Engineer: The target is a universal stress protein from Cyanobacteriota.

Target sequence: MINKILVAVDRSEKNKSVLDSALSLAKATDSTLMFLHVLSENESGYPILPNYAYYPVVDDRDFEIYRKQLAEYKKLGLDLLQNLTRKASEAGVSVEYSQLTGNPGRTICELADTWGADLIIVGSRGLKGLKEMFLGSVSNYITHHTPCSILIVRTGVDIEQ

Starting minibinder sequence: SPASAELEVESSDRSFEDFSPEAREFAREIAEEAREVVEELPGGEEVLDHFLVFPSGIRIRLRMRGIKNATPEMVARYSQKSRELLELLLQ

The two are predicted to dock like this:
Amino acid sequence: MINKILVAVDRSEKNKSVLDSALSLAKATDSTLMFLHVLSENESGYPILPNYAYYPVVDDRDFEIYRKQLAEYKKLGLDLLQNLTRKASEAGVSVEYSQLTGNPGRTICELADTWGADLIIVGSRGLKGLKEMFLGSVSNYITHHTPCSILIVRTGVDIEQ
Amino acid sequence: SPASAELEVESSDRSFEDFSPEAREFAREIAEEAREVVEELPGGEEVLDHFLVFPSGIRIRLRMRGIKNATPEMVARYSQKSRELLELLLQ
Repeated sequence: MINKILVAVDRSEKNKSVLDSALSLAKATDSTLMFLHVLSENESGYPILPNYAYYPVVDDRDFEIYRKQLAEYKKLGLDLLQNLTRKASEAGVSVEYSQLTGNPGRTICELADTWGADLIIVGSRGLKGLKEMFLGSVSNYITHHTPCSILIVRTGVDIEQ
Repeated sequence: SPASAELEVESSDRSFEDFSPEAREFAREIAEEAREVVEELPGGEEVLDHFLVFPSGIRIRLRMRGIKNATPEMVARYSQKSRELLELLLQ
């Protein structure tokens, strides 16, 4: 029986299909949702500290800029989570969100285990319709390590009509 | 940054002071525990922001700031405590 659904999202994906699938399942099963955003150095938009090999002098201003960019990245992720949570709440679904730093695949599986998720929902990070369709590295990791069932929702499919 | 923890409990139709003494005491216990946890993890830039929204308009948010090594176990722990608090608030 499905009672707890963990929904992993990131800023590089169109989240509408993931949200719609999560809401449909939560309503059908009377489940609670948790949206998770994992802050990861590999996610698009994560700030980059200058490479010391090419910049032999890095001063306090460079670190301050980096910290500000990191704070903005975290804030944009929280804004995403808050928007998804608002939509779920408006649809009558009991909902939570969390943001954590870490490796996405490992973090998703660990939270699913400790929180007691019955289902993990993730996007496929698949290519548009005419391109090769394959699982991203995070989704592939989860299929091998998940403590529970996984639903992989195709995202970013821009098929006209 | 200095480590901190805050717990917020809101309802669309009641103030916090109108909830049962049991619910209010449990909320204080959650907040105290969270403050003790952050004191053991200072000197970081990580945030744990957990937010529970129930359709009736009850909202429970726990924020920890300025910490190191926020973990999935911490999220699961405070999700469980927030749901226990929610049950008390709904009585």

Analyst: Every structure and binding outcome discussed here is computed, not measured.

Engineer: Does p.Ser79Ala make this binder stickier to the target?

Analyst: No, it is predicted to be far less sticky. In the parent, Ser79 on the binder's second helix hydrogen-bonds to target Glu96 and Trp115. Alanine lacks the hydroxyl for those bonds, which may be why the variant has no reliable bound structure. Serine stays.

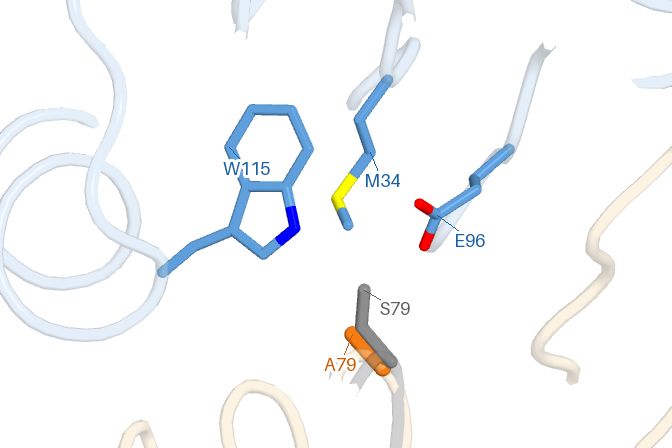
The p.Ser79Ala variant laid onto the parent's pose, with the old side chain gray, the new one orange, and target Met34, Glu96 and Trp115 blue. Here and below, any dashes link polar atoms that lie close in one sampled model; the text goes by what most predictions agree on, which may be fewer bonds.

Engineer: How does p.Arg61Glu fare compared with the parent?

Analyst: It fares far worse in the prediction. Arg61, on the binder's third strand, only grazes target Gln82 and Tyr97. Glutamate shortens the side chain and reverses its charge, and either could matter, but the variant cannot be placed with confidence, and such light contacts don't explain so large a loss.

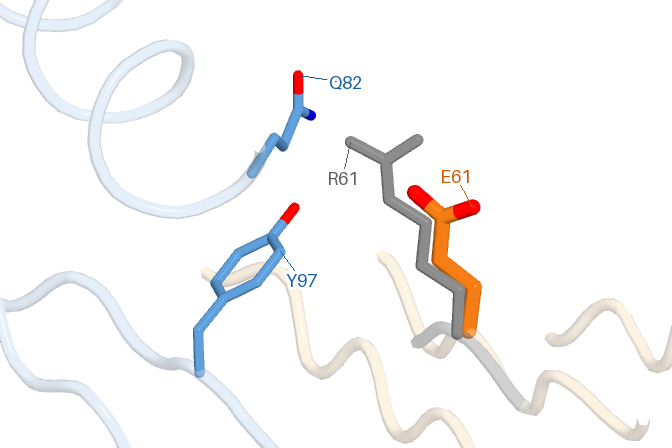
The p.Arg61Glu variant on the parent's pose, beside target Gln82 and Tyr97.

Engineer: Quick check on p.Pro55Leu: gain, loss, or wash?

Analyst: A large predicted loss. Pro55 sits in a binder loop and rests against the target loop of Gly92, Val93 and Ser94. With leucine, no dependable docking emerges. Proline's compact ring restricts the backbone, so it plausibly holds a shape that the larger, more flexible leucine cannot.

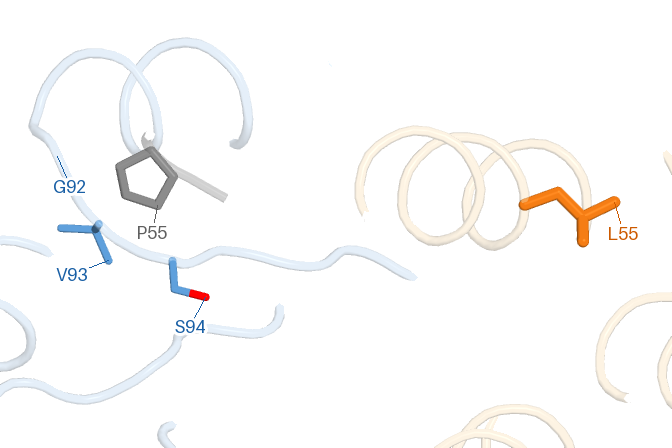
The p.Pro55Leu variant on the parent's pose, with target Gly92, Val93 and Ser94.

Engineer: Assume p.Leu52Gln is introduced. Is binding predicted to drop?

Analyst: Yes, it is predicted to drop steeply. Leu52, on the binder's second strand, lies against target Glu96, while the glutamine variant's placement is uncertain. Even a charged residue like glutamate has a nonpolar stem, and leucine may cover it better than a polar amide does.

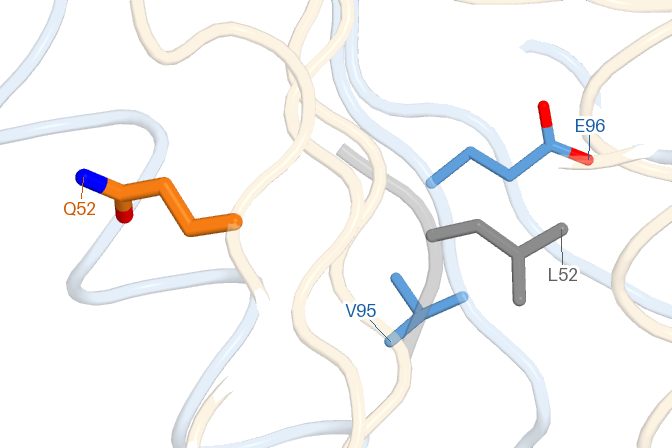
The p.Leu52Gln variant overlaid on the parent's pose, near target Val95 and Glu96.

Engineer: Does p.Glu45Asp make the binder stickier?

Analyst: No, it is modelled as about equally sticky. Glu45, in a binder loop, brushes target Lys74, and aspartate makes a backbone hydrogen bond to it. Elsewhere, binder Arg83 bonds to target Ser94, settles against target Glu96 and is no longer near the like charge of target Lys4. These shifts bring no clear benefit, so the starting design remains the parent.

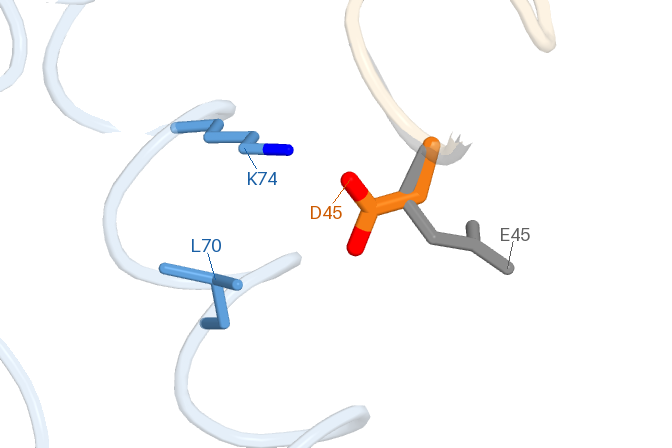
The p.Glu45Asp substitution with target Leu70 and Lys74.

Engineer: How does p.Ala76Leu fare?

Analyst: Far worse, by the prediction. Ala76, on the binder's second helix, nestles against Thr114 and Trp115 on a target helix. The leucine variant gives no trustworthy complex. My inference is that the helices meet closely enough to admit a methyl group but not a bulky branch.

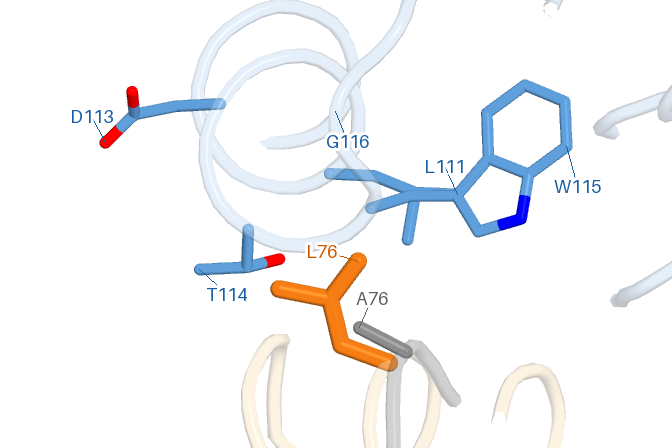
The p.Ala76Leu variant on the parent's pose, with target residues including Leu111, Thr114 and Trp115.

Engineer: And p.Glu73Lys: gain, loss, or wash?

Analyst: A predicted gain. Position 73 is on the binder's second helix, and glutamate and lysine alike only skim target Thr114, so direct contacts don't explain it. A positive charge might better suit a target helix carrying Glu110 and Asp113, but that is conjecture. This variant becomes the parent.

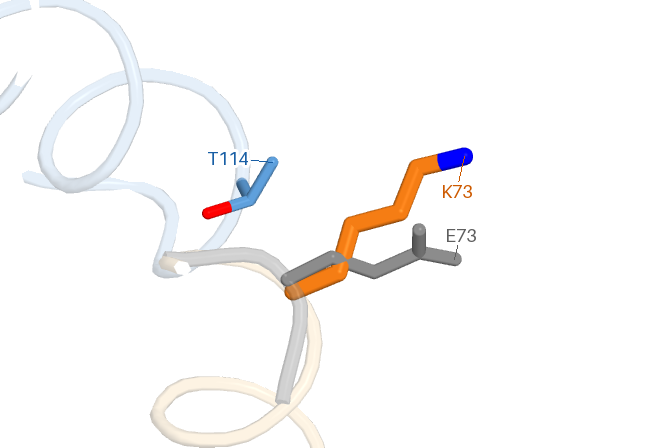
The p.Glu73Lys substitution beside target Thr114.

Engineer: Suppose p.Ser79Val is added to that parent. Is binding predicted to drop?

Analyst: Yes, a large drop is predicted. Binder Ser79 still hydrogen-bonds to target Glu96 and Trp115 in the parent, whereas the valine variant has no convincing bound arrangement. Valine cannot make those bonds, and its branched side chain may also crowd the site. Serine is kept.

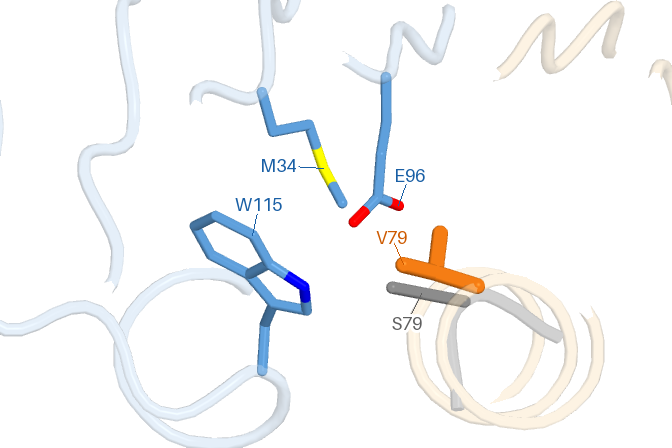
The p.Ser79Val variant on the parent's pose, with target Met34, Glu96 and Trp115.

Engineer: Does p.Val53Phe make the binder stickier?

Analyst: No, about equally sticky in the prediction. In this parent, Val53 on the binder's second strand has no consistent target contact. Phenylalanine leans on target Ser89 and Val95 and pairs its backbone with that of Val95. Binder Pro55 also gains contact with target Gly92 and Val93, and binder Arg61 hydrogen-bonds to target Tyr97. Added contacts need not mean a better design, and valine stays.

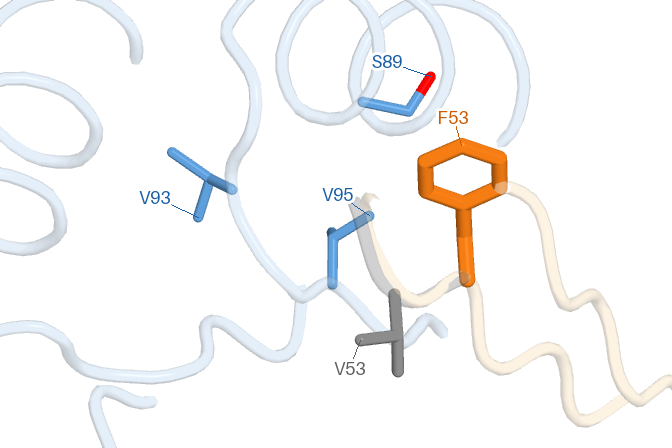
The p.Val53Phe substitution with the old binder laid onto the new pose, near target Ser89, Val93 and Val95.

Engineer: How does p.Phe54His fare against the parent?

Analyst: It is predicted to fare far better. On the binder's second strand, Phe54 hardly reaches target Ser89, and histidine only grazes target Ser94. Binder Pro55 gains contact with target Gly92 and Val93, and binder Arg61 bonds to target Tyr97, but the previous round shows the same additions without a benefit. The contacts therefore leave the gain unexplained, though a smaller, more polar ring may suit this spot. His54 is carried forward with Lys73.

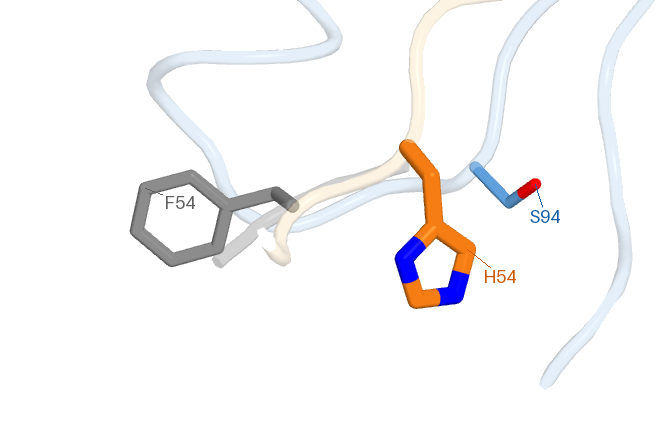
The p.Phe54His substitution with the old binder laid onto the new pose, beside target Ser94.

Engineer: Quick check on p.Glu45Asp in this new parent: gain, loss, or wash?

Analyst: A predicted wash. Binder Glu45 now has the backbone hydrogen bond to target Lys74 already. Aspartate keeps it and adds a salt bridge with target Arg67. Charge pairs often give little net benefit because water competes for both partners, which may apply here. Glutamate stays.

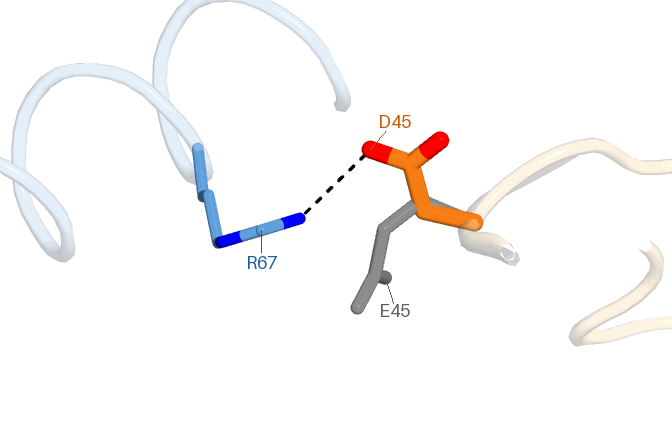
The p.Glu45Asp substitution with target Arg67.

Engineer: Assume p.Phe51Gly is introduced. Is binding predicted to drop?

Analyst: No, it's predicted to rise. Phe51, on the binder's second strand, lies against target Tyr97 and hydrogen-bonds to it backbone to backbone. Glycine keeps only the backbone bond. Contacts also disappear between binder Asp49 and target Leu78, binder Pro55 and target Ser94, and binder Val75 and target Ser98. Those losses don't explain an improvement, though removing the ring may let the strands pair with less strain. Gly51 joins the parent.

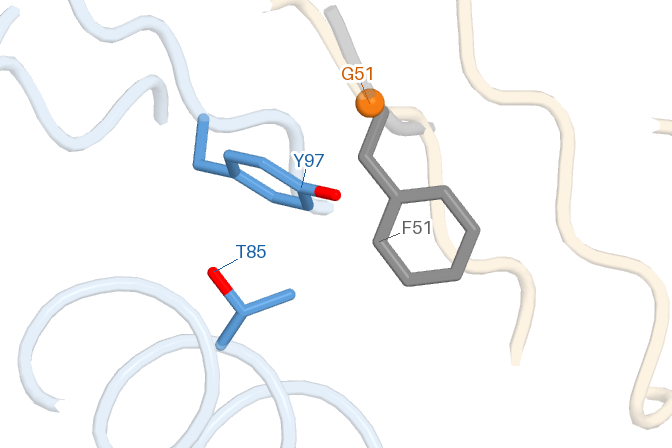
The p.Phe51Gly substitution near target Thr85 and Tyr97.

Engineer: Does p.Leu48Ile make the binder stickier?

Analyst: No, its computed stickiness is about the same. Leu48, on the binder's second strand, sits against target Leu100. Isoleucine only brushes target Gln99 and Leu100, and binder Val75 loses contact with target Met34. The site seems to tolerate a differently branched hydrophobic residue, and the parent is unchanged.

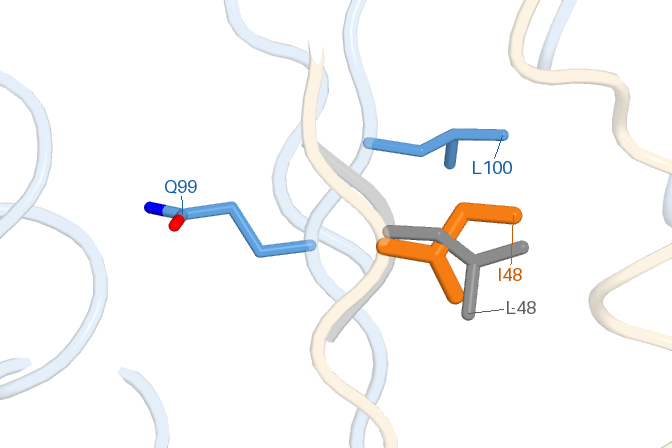
The p.Leu48Ile substitution with target Gln99 and Leu100.

Engineer: How does p.Ser79Ala fare on the current parent?

Analyst: About equally, the prediction says. Binder Ser79's hydrogen bonds to target Glu96 and Trp115 give way to faint contact with those residues and target Met34, and binder Val75 loses touch with Met34. The same substitution is very damaging in the starting design, so the changes carried forward may together make the interface less dependent on this hydroxyl. Serine remains.

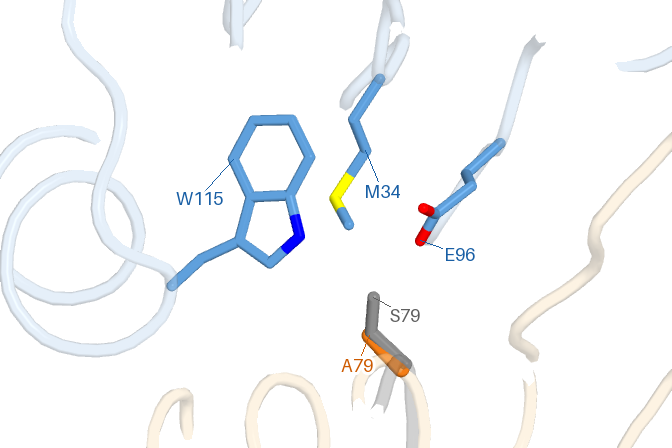
The p.Ser79Ala substitution among target Met34, Glu96 and Trp115.

Engineer: Is p.Val75Leu a gain, a loss, or a wash?

Analyst: A wash, as modelled. Val75, on the binder's second helix, meets a hydrophobic patch of target Met34, Leu100 and Leu111. Leucine keeps these and reaches target Ser98, while binder Val47 gains backbone pairing with target Thr101. Valine probably covers the patch well enough already, and it stays.

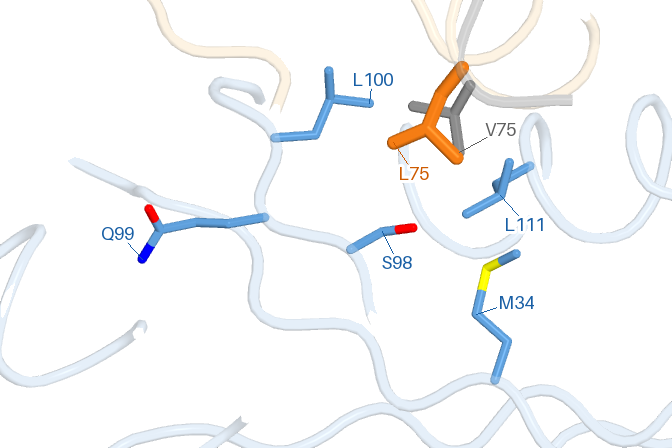
The p.Val75Leu substitution with target Met34, Ser98, Gln99, Leu100 and Leu111.

Engineer: With p.Arg83Gln, is binding predicted to drop?

Analyst: No, it's predicted to stay level. Arg83, on the binder's second helix, lies along target Glu96, forms a salt bridge with it and hydrogen-bonds to target Ser94. Glutamine replaces all that with a hydrogen bond to Glu96, and binder Val75 picks up target Ser98. A neutral polar partner appears sufficient here, but the parent keeps arginine.

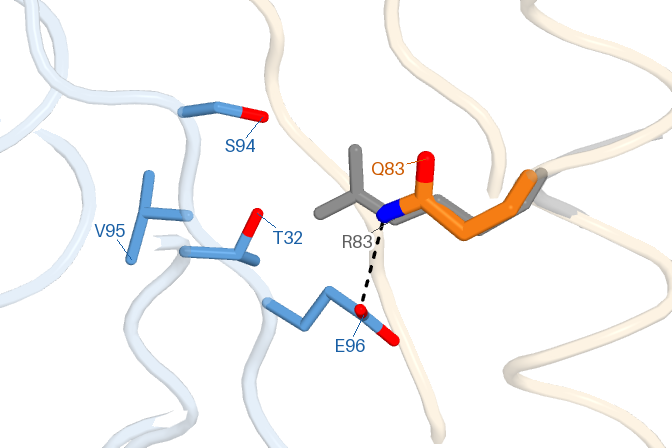
The p.Arg83Gln substitution near target Thr32, Ser94, Val95 and Glu96.

Engineer: Does p.Val53Ile make the binder stickier?

Analyst: No, it is expected to be about equally sticky. In this parent, binder Val53 rests on target Thr85 and Ser89 and pairs its backbone with target Val95. Isoleucine does the same. Both are beta-branched residues suited to strands, and the extra carbon seems to add nothing, so valine is retained.

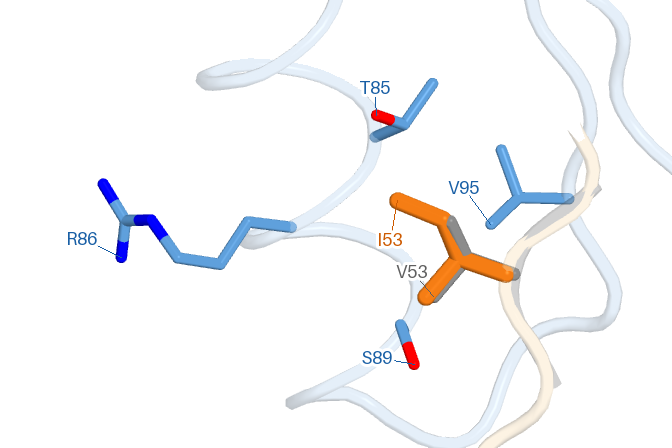
The p.Val53Ile substitution with target Thr85, Arg86, Ser89 and Val95.

Engineer: How does p.Glu46Tyr fare compared with the parent?

Analyst: It fares about equally in the prediction. Glu46, on the binder's second strand, lies against target Thr101, as does tyrosine, and binder Asp49 regains contact with target Leu78. That such different side chains perform alike suggests this contact needs neither a charge nor a ring. The parent stands.

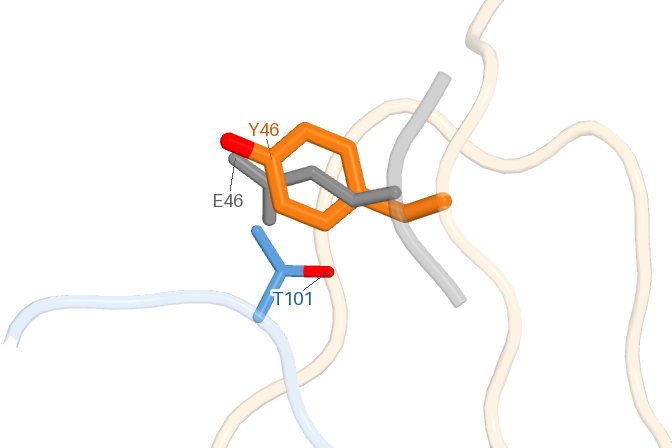
The p.Glu46Tyr substitution beside target Thr101.

Engineer: Which design comes out best overall?

Analyst: The one carrying p.Phe51Gly, p.Phe54His and p.Glu73Lys. It is predicted to bind far better than the start, and its interface is modelled with confidence.

Its sequence is: SPASAELEVESSDRSFEDFSPEAREFAREIAEEAREVVEELPGGEEVLDHGLVHPSGIRIRLRMRGIKNATPKMVARYSQKSRELLELLLQ

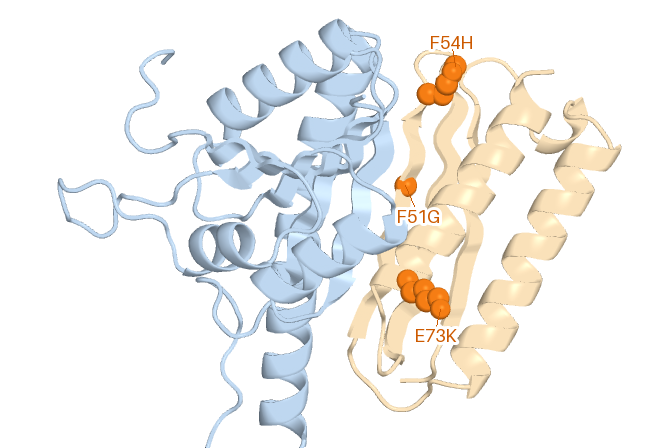
The whole final complex, with the target pale blue, the binder pale orange and the side chains that differ from the start as orange spheres.

Engineer: What does this target want from a binder?

Analyst: The predictions favor a binder strand paired with the target's strand, through backbone bonds from binder Asp49, Gly51 and Val53 to target Gln99, Tyr97 and Val95, respectively. Along that binder strand, they prefer glycine to phenylalanine at 51, leucine to glutamine at 52 and histidine to phenylalanine at 54, while 48 and 53 accept the other hydrophobic residues tried. They also favor keeping binder Pro55 against the target loop and binder Arg61 near target Tyr97.

On the binder's second helix, they favor nonpolar cover from Pro72 and from valine or leucine at 75 over the target's Met34, Leu100 and Leu111 patch, a small alanine at 76, and lysine over glutamate at 73. Binder His50, Ser79 and either arginine or glutamine at 83 give target Glu96 polar partners. Serine is the safest choice at 79, since alanine is tolerated only in the improved background.

In the binder, the predictions argue against bulk at 76, valine at 79, glutamine at 52, leucine at 55 and a negative charge at 61. Extra contacts at 45, 53 or 75 bring no clear predicted gain.